# Designing a minibinder against 6-carboxy-5,6,7,8-tetrahydropterin synthase

The target is 6-carboxy-5,6,7,8-tetrahydropterin synthase from the Parcubacteria group.

Target sequence: MKAVYLTKRFHFESAHRMLNTNFSEAENDEYFGKCQNVHGHNYVLEVTVAGIIDPEKGYFVNLHDLLSDIQNKVIDKIDHQYLNDILPGCKNKPVTIEVVSRWIWNNLNKELPQYNFYKLRLWETPDNSVEIYK

Starting binder: GVLPLLPPNVWYMMFIKHRGYRVIVFKDSNGKYDFMIFDKNGKPRYFNNDDESDDEDDALFKLRLALKEIIKEDERKR

Backbone model:
Amino acid sequence: MKAVYLTKRFHFESAHRMLNTNFSEAENDEYFGKCQNVHGHNYVLEVTVAGIIDPEKGYFVNLHDLLSDIQNKVIDKIDHQYLNDILPGCKNKPVTIEVVSRWIWNNLNKELPQYNFYKLRLWETPDNSVEIYK
Amino acid sequence: GVLPLLPPNVWYMMFIKHRGYRVIVFKDSNGKYDFMIFDKNGKPRYFNNDDESDDEDDALFKLRLALKEIIKEDERKR
């Protein structure tokens, strides 16, 4: 039996900052520069699921359900949000693309255990991305 | 995307691309977090440092500091 991989792309817009309130003003300026100020990104998210095609149906996942589930259970929680207030324990800590990617990955697997999530990829700019694999 | 061979017994993998640089974040067999940084040509610039982290967030902070210094050095030269 051969595994099949399906990748779907989502977009969301969120604000964040990279500031640690336990650091001095000088330390935050040195470490994070302008990123310590609130700013936003047009994120692009790709989510890859794996499975075995059902030979009778010709597919392994209901695409409409997959897209709706990811949107409702994950994307809607962060879209048009200030991420430092949303992500657990991040109110006083820097929210980086690594932290956002980790949260999305953990949330997908926790909220949607019916899917076999193989990979995600998150871009905050064309040049800056994170990939996480199962 | 797999870069150079990973150390054996790697448990957690995050692959970061930043301005052409690549970072691999992993948890080793001792439960410590560490990372590797490769430049635009695939040359390792951070590898097997004795400064492993007990905490993933500390490792993510350290990698950003290391990456910033590497980029600054490369931009100073050209």

Nothing here was measured in a lab: the structures and the effect of every change are computed predictions.

## The binder's first strand and helix

What does F15Q/R64A do to the starting binder?

Prediction: It is strongly deleterious, leaving no reliable binding pose. In the parent sequence, strand residue F15 pairs its backbone with target E131 and rests on Y133. Helix residue R64 lies against target M18 and T96 and forms a salt bridge with E98. Glutamine lacks the ring and alanine the charge, so either could be responsible.

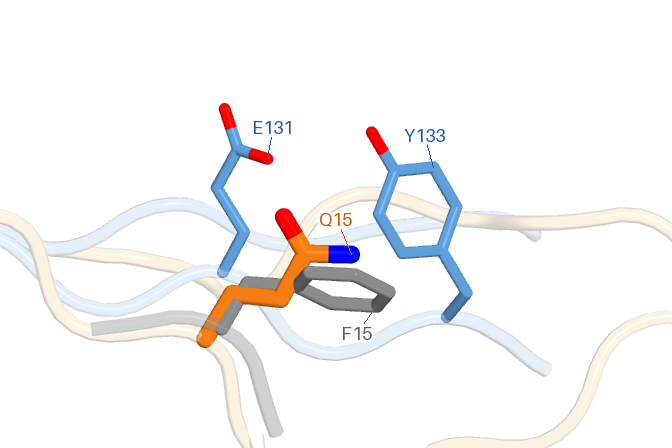
F15Q laid onto the parent pose near target E131 and Y133, with the old side chain gray, the new one orange and target residues blue. Throughout, dashed lines are the polar contacts of just the one model drawn; only those that persist from model to model count as bonds in the text.

How does M14L/R19A/E56K fare?

Prediction: The modelled interaction gets much weaker. The binder's M14 nestles against target E98, V130 and I132, its R19 hydrogen-bonds through the backbone to D127 and N128, and its E56 pairs with R102. Lysine facing that arginine could repel it, although the variant's placement is too uncertain to tell.

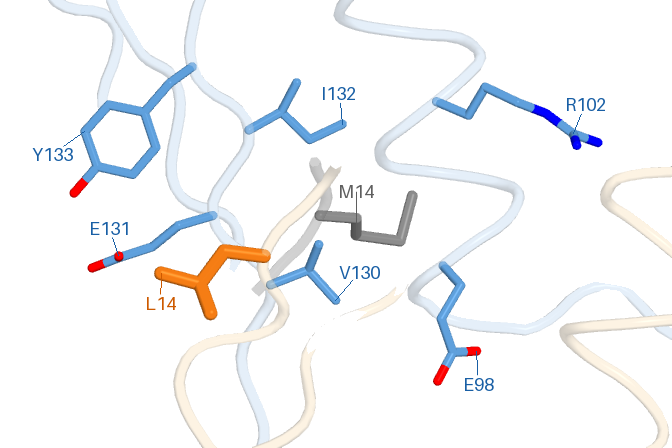
M14L laid onto the parent pose near target E98, V130 and I132.

What about D57Q/L65S, both in the helix?

Prediction: This pair is highly deleterious, with no dependable pose. The binder gives up the charge D57 offers to target R102 and the nonpolar surface L65 sets against Y31. Either loss may matter.

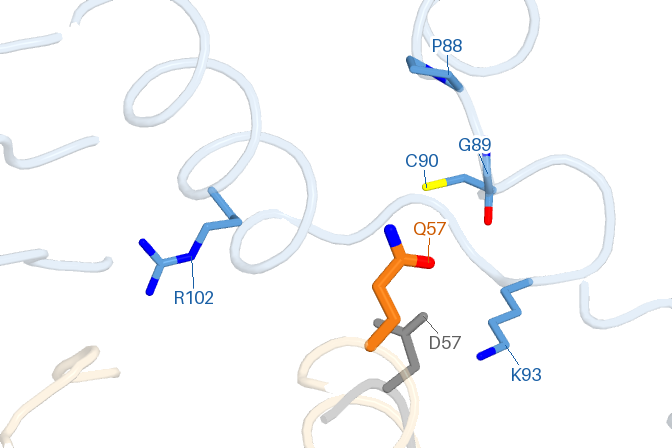
D57Q with target K93 and R102.

Does K17E/L60M help or hurt?

Prediction: It hurts badly, and the binder finds no clear position. Its K17 pairs backbones with target S129 but sits near the like-charged R121, so glutamate looks reasonable. Any benefit may be cancelled by nearby target E131, or by changing L60, which leans on E98.

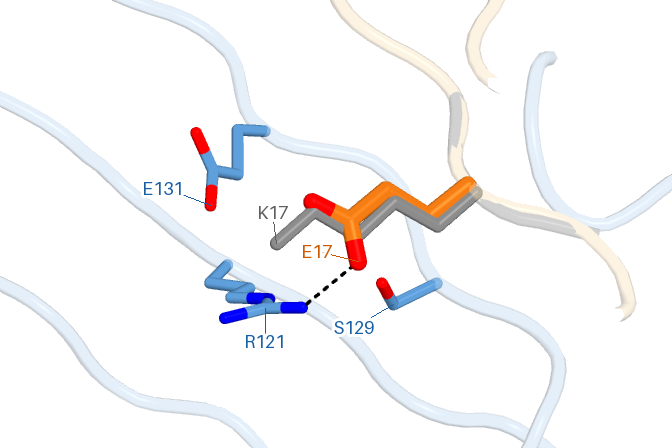
K17E with target R121, S129 and E131.

And K17R/L60V/F61H?

Prediction: Again the modelled interaction is far weaker and the pose uncertain. Arginine keeps a positive charge beside target R121, valine shortens the reach toward E98, and histidine puts a polar ring where F61 meets target F23, Y31 and F32. Their effects cannot be separated.

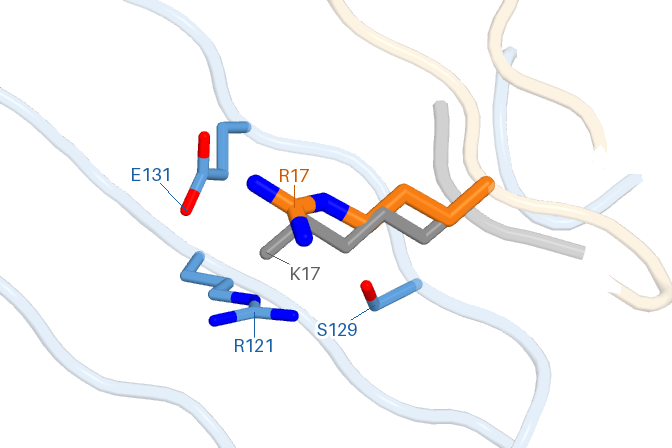
K17R with target R121, S129 and E131.

What follows from E56M/F61N?

Prediction: The variant is strongly deleterious and has no convincing pose. Methionine cannot form a salt bridge with target R102, and small, polar asparagine seems a poor match for the aromatic patch around target F23.

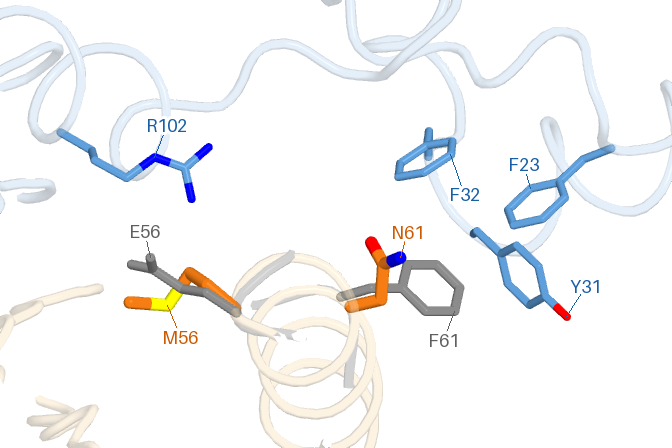
E56M and F61N laid onto the parent pose near target F23, Y31, F32 and R102.

## The loops flanking the strand, and the helix face

How does the binder respond to R19Y/E56D/L65Y?

Prediction: The modelled interaction weakens sharply, leaving placement uncertain. Aspartate keeps the charge of E56 but may fall short of target R102, while tyrosine at 65 may crowd target Y31. R19 bonds through its backbone, so its contacts say little about the side-chain swap.

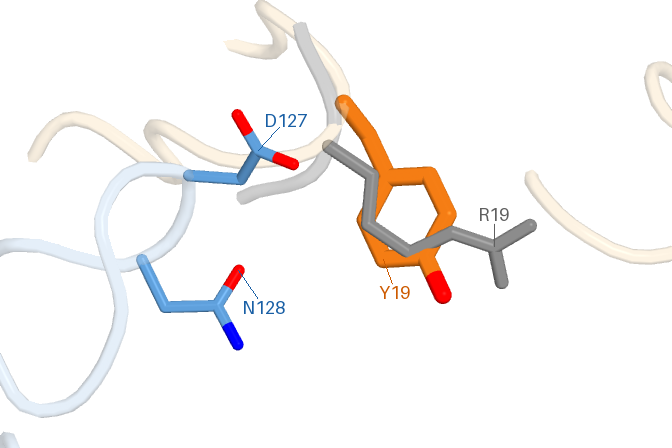
R19Y laid onto the parent pose near target D127 and N128.

What is the effect of Y12L/L60Y?

Prediction: It is very deleterious, with no trustworthy pose. The binder's Y12 has no lasting contact to lose, whereas L60 sits against target E98. A bulky ring may not fit there, though neither substitution is tested alone.

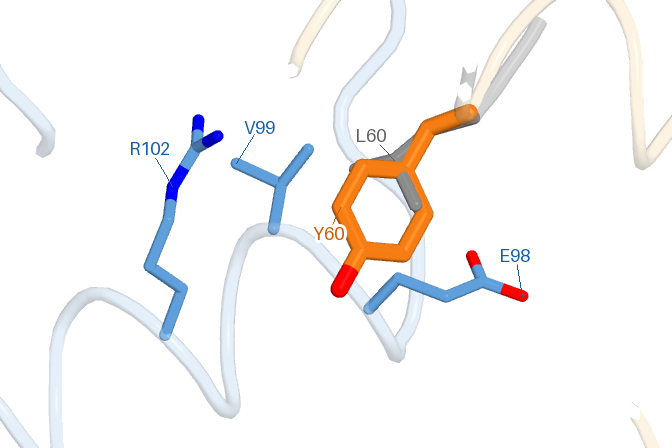
L60Y laid onto the parent pose near target E98, V99 and R102.

What happens with Y12D/K68H?

Prediction: The pair is beneficial and becomes the parent sequence. Binder D12 gains a backbone hydrogen bond to target R102. K68 only grazed target E30 and Y31, but H68 lies against both and hydrogen-bonds to the side chain and backbone of E30, as suits a polar ring.

Binder M14 also reaches R102. These gains apparently outweigh the loss of the salt bridge from D57 to R102 and of F61's contacts with Y31 and F32.

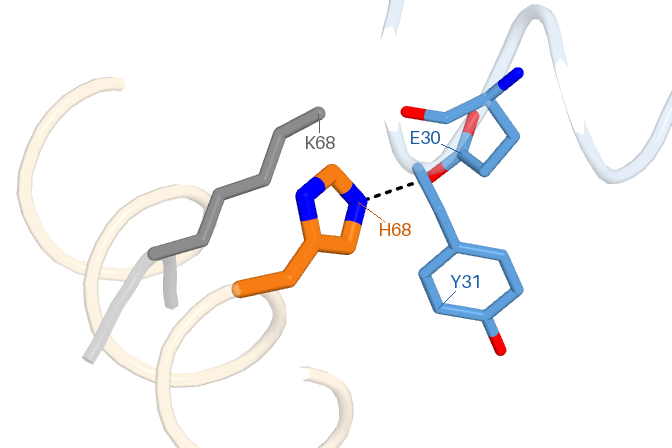
K68H with target E30 and Y31.

Where does D12K/E56D take this parent?

Prediction: The modelled interaction becomes much weaker, and the binder sits differently. Both positions lose their hold on target R102: K12 merely brushes N42, and D56 has no stable partner. Adding a positive charge and shortening an acid near that arginine could both contribute.

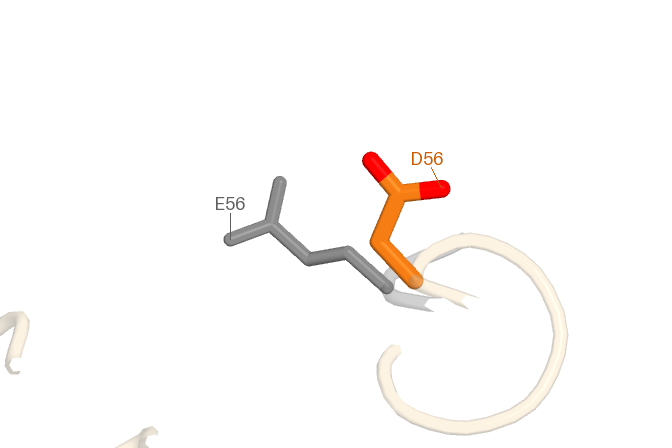
E56D with the old binder laid onto the new pose and no target residue near enough to draw.

What does M13P/K17H/K43V bring?

Prediction: It is beneficial, and all three substitutions are carried forward. Where M13 only skimmed the target, P13 forms a backbone hydrogen bond with Y133, perhaps because proline stiffens the loop. H17 keeps the backbone bond to target S129, rests against that residue and hydrogen-bonds to E131, without lysine's charge beside R121. Position 43 stays out of contact, and credit cannot be divided.

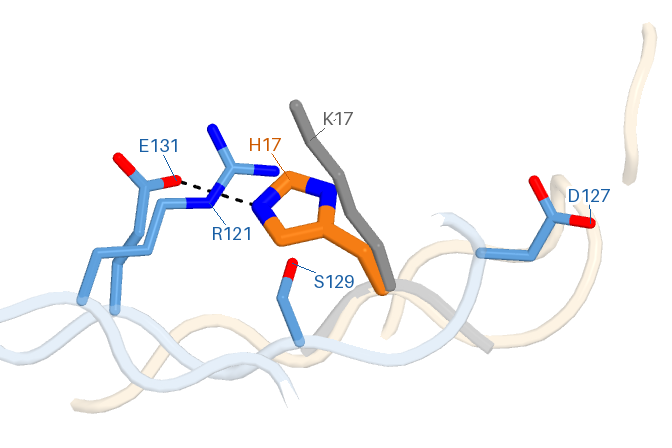
K17H with target R121, S129 and E131.

## The surface around target E98 and R102

How does I16T/L60I compare with the updated parent sequence?

Prediction: It is strongly deleterious, and no pose is well supported. Binder I16 sits against target E98 and V130, and L60 now against E98 and V99. Isoleucine preserves nonpolar bulk at 60, while threonine is smaller and polar, making position 16 the likelier cause.

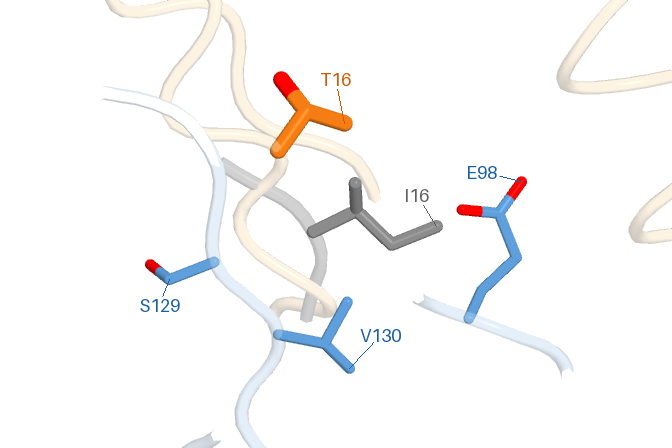
I16T laid onto the parent pose near target E98, S129 and V130.

Does H18R/R64K/K72R change the picture?

Prediction: The modelled interaction gets far weaker, with no settled pose. In the parent, H18 hydrogen-bonds to target N128, R64 pairs with E98, and K72 pairs with E30. Swapping arginine and lysine preserves charge but alters reach and bonding geometry, which may matter here, as may losing histidine.

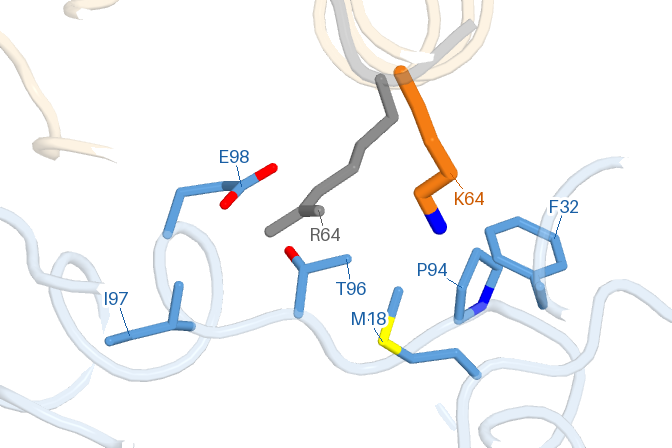
R64K laid onto the parent pose near target T96 and E98.

What about D12L/R64K?

Prediction: This is also highly deleterious, and the pose is unresolved. Besides its backbone bond to target R102, binder D12 now hydrogen-bonds to W105 and touches K134, a setting that seems ill suited to leucine. R64K appears in a second large drop, suggesting that target E98 prefers arginine, though it never appears alone.

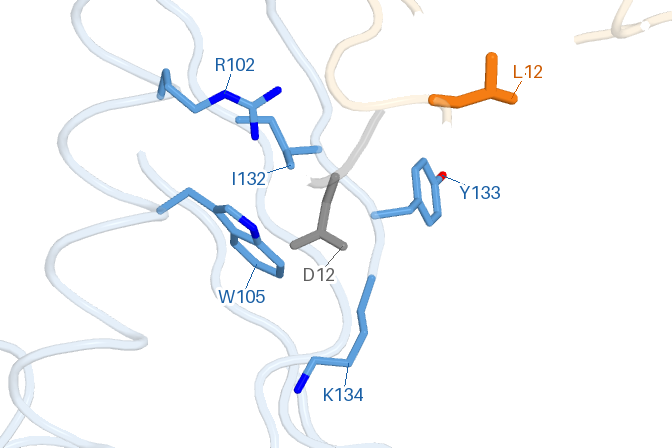
D12L laid onto the parent pose near target R102, W105 and K134.

What comes of D12N/F15L/P44Q?

Prediction: The variant is neutral, so the parent sequence stays. Binder N12 keeps the bonds to target R102 and W105, suggesting that a small polar group matters more than the charge. L15 keeps its backbone bond to E131 and leans on that residue instead of Y133. Position 44 makes no lasting contact either way.

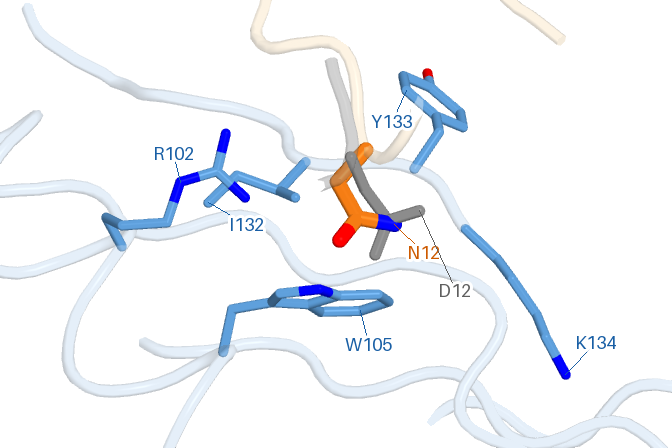
D12N with target R102, W105 and K134.

And F15L/F61L/L63M?

Prediction: The modelled interaction gets stronger, and this becomes the parent sequence. Binder L15 again rests on target E131, L61 retains the contact with F23, and the longer M63 settles against E98, which L63 hardly reached. Since F15L also appeared in a neutral variant, the helix substitutions are the more plausible source of the gain.

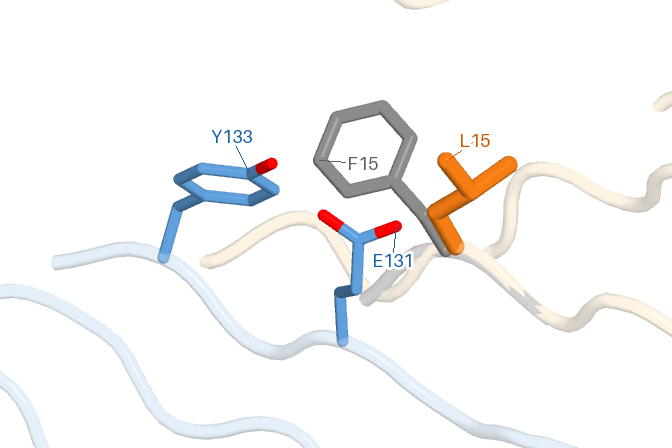
F15L with target E131 and Y133.

How does E52L/L60I/E69D perform?

Prediction: It is neutral and is not kept. Binder I60 touches target V99 as well as E98, and D69 no longer sits close to the like-charged E30. Possibly offsetting this, P13 loses its bond to target Y133 and I16 its contact with V130. Position 52 remains away from the target.

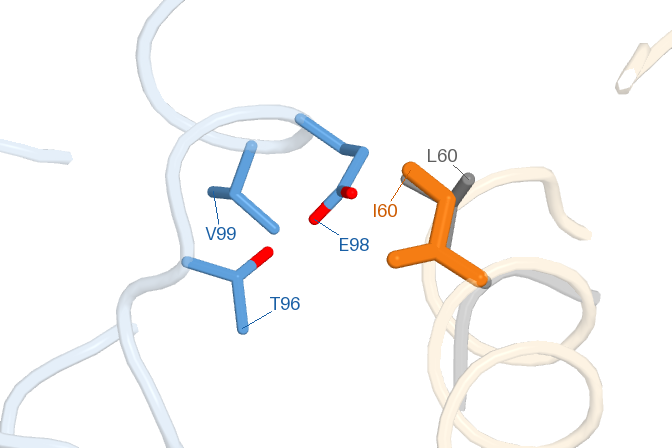
L60I with target T96, E98 and V99.

What does I16T/K77A do?

Prediction: It is strongly deleterious, and the binder shifts. T16 loses the contacts with target E98 and V130, P13 its bond to Y133, and H17 its packing against S129 and E131. Position 77 has no steady contact before or after. With L60I tolerated in another variant, both drops involving I16T point to a need for nonpolar bulk at 16.

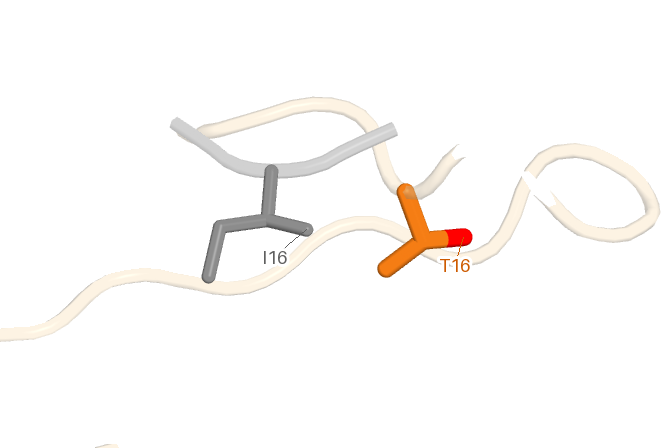
I16T with the old binder laid onto the new pose and no target residue near enough to draw.

## The whole interface

The best design carries Y12D/M13P/F15L/K17H/K43V/F61L/L63M/K68H. Its modelled interaction is far stronger than that of the starting binder, and its interface is predicted with confidence.

Final sequence: GVLPLLPPNVWDPMLIHHRGYRVIVFKDSNGKYDFMIFDKNGVPRYFNNDDESDDEDDALLKMRLALHEIIKEDERKR

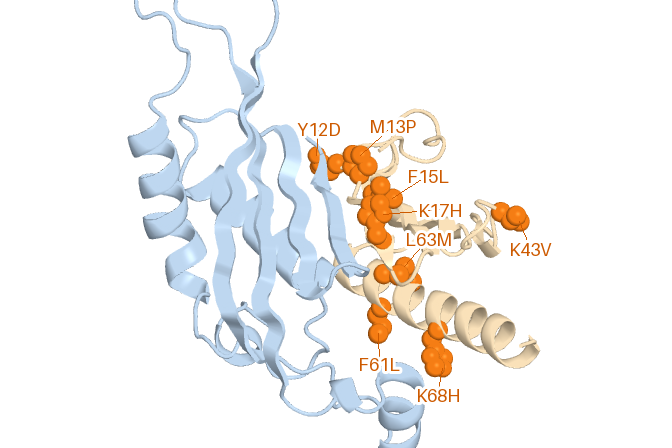
The final complex, with the target pale blue, the binder pale orange and side chains that differ from the start as orange spheres.

The predictions favor a binder that runs backbone hydrogen bonds from positions 13, 15, 17 and 19 along target residues D127 to Y133. Nonpolar M14 and I16 cover target E98 and V130, while H17 and H18 bond to E131 and N128. Position 12 suits a small polar residue, aspartate or asparagine.

On the helix, they favor glutamate at 56 for target R102, arginine at 64 for E98, and nonpolar side chains at 60 and 63 beside E98. Leucines at 61 and 65 cover target F23, with L65 also meeting Y31, and H68 and K72 engage E30.

The clearest thing to avoid is threonine at 16. The predictions also disfavor shortening or removing the acid at 56, replacing R64, putting leucine or lysine at 12, and making 61 polar, although each of these changes comes bundled with others.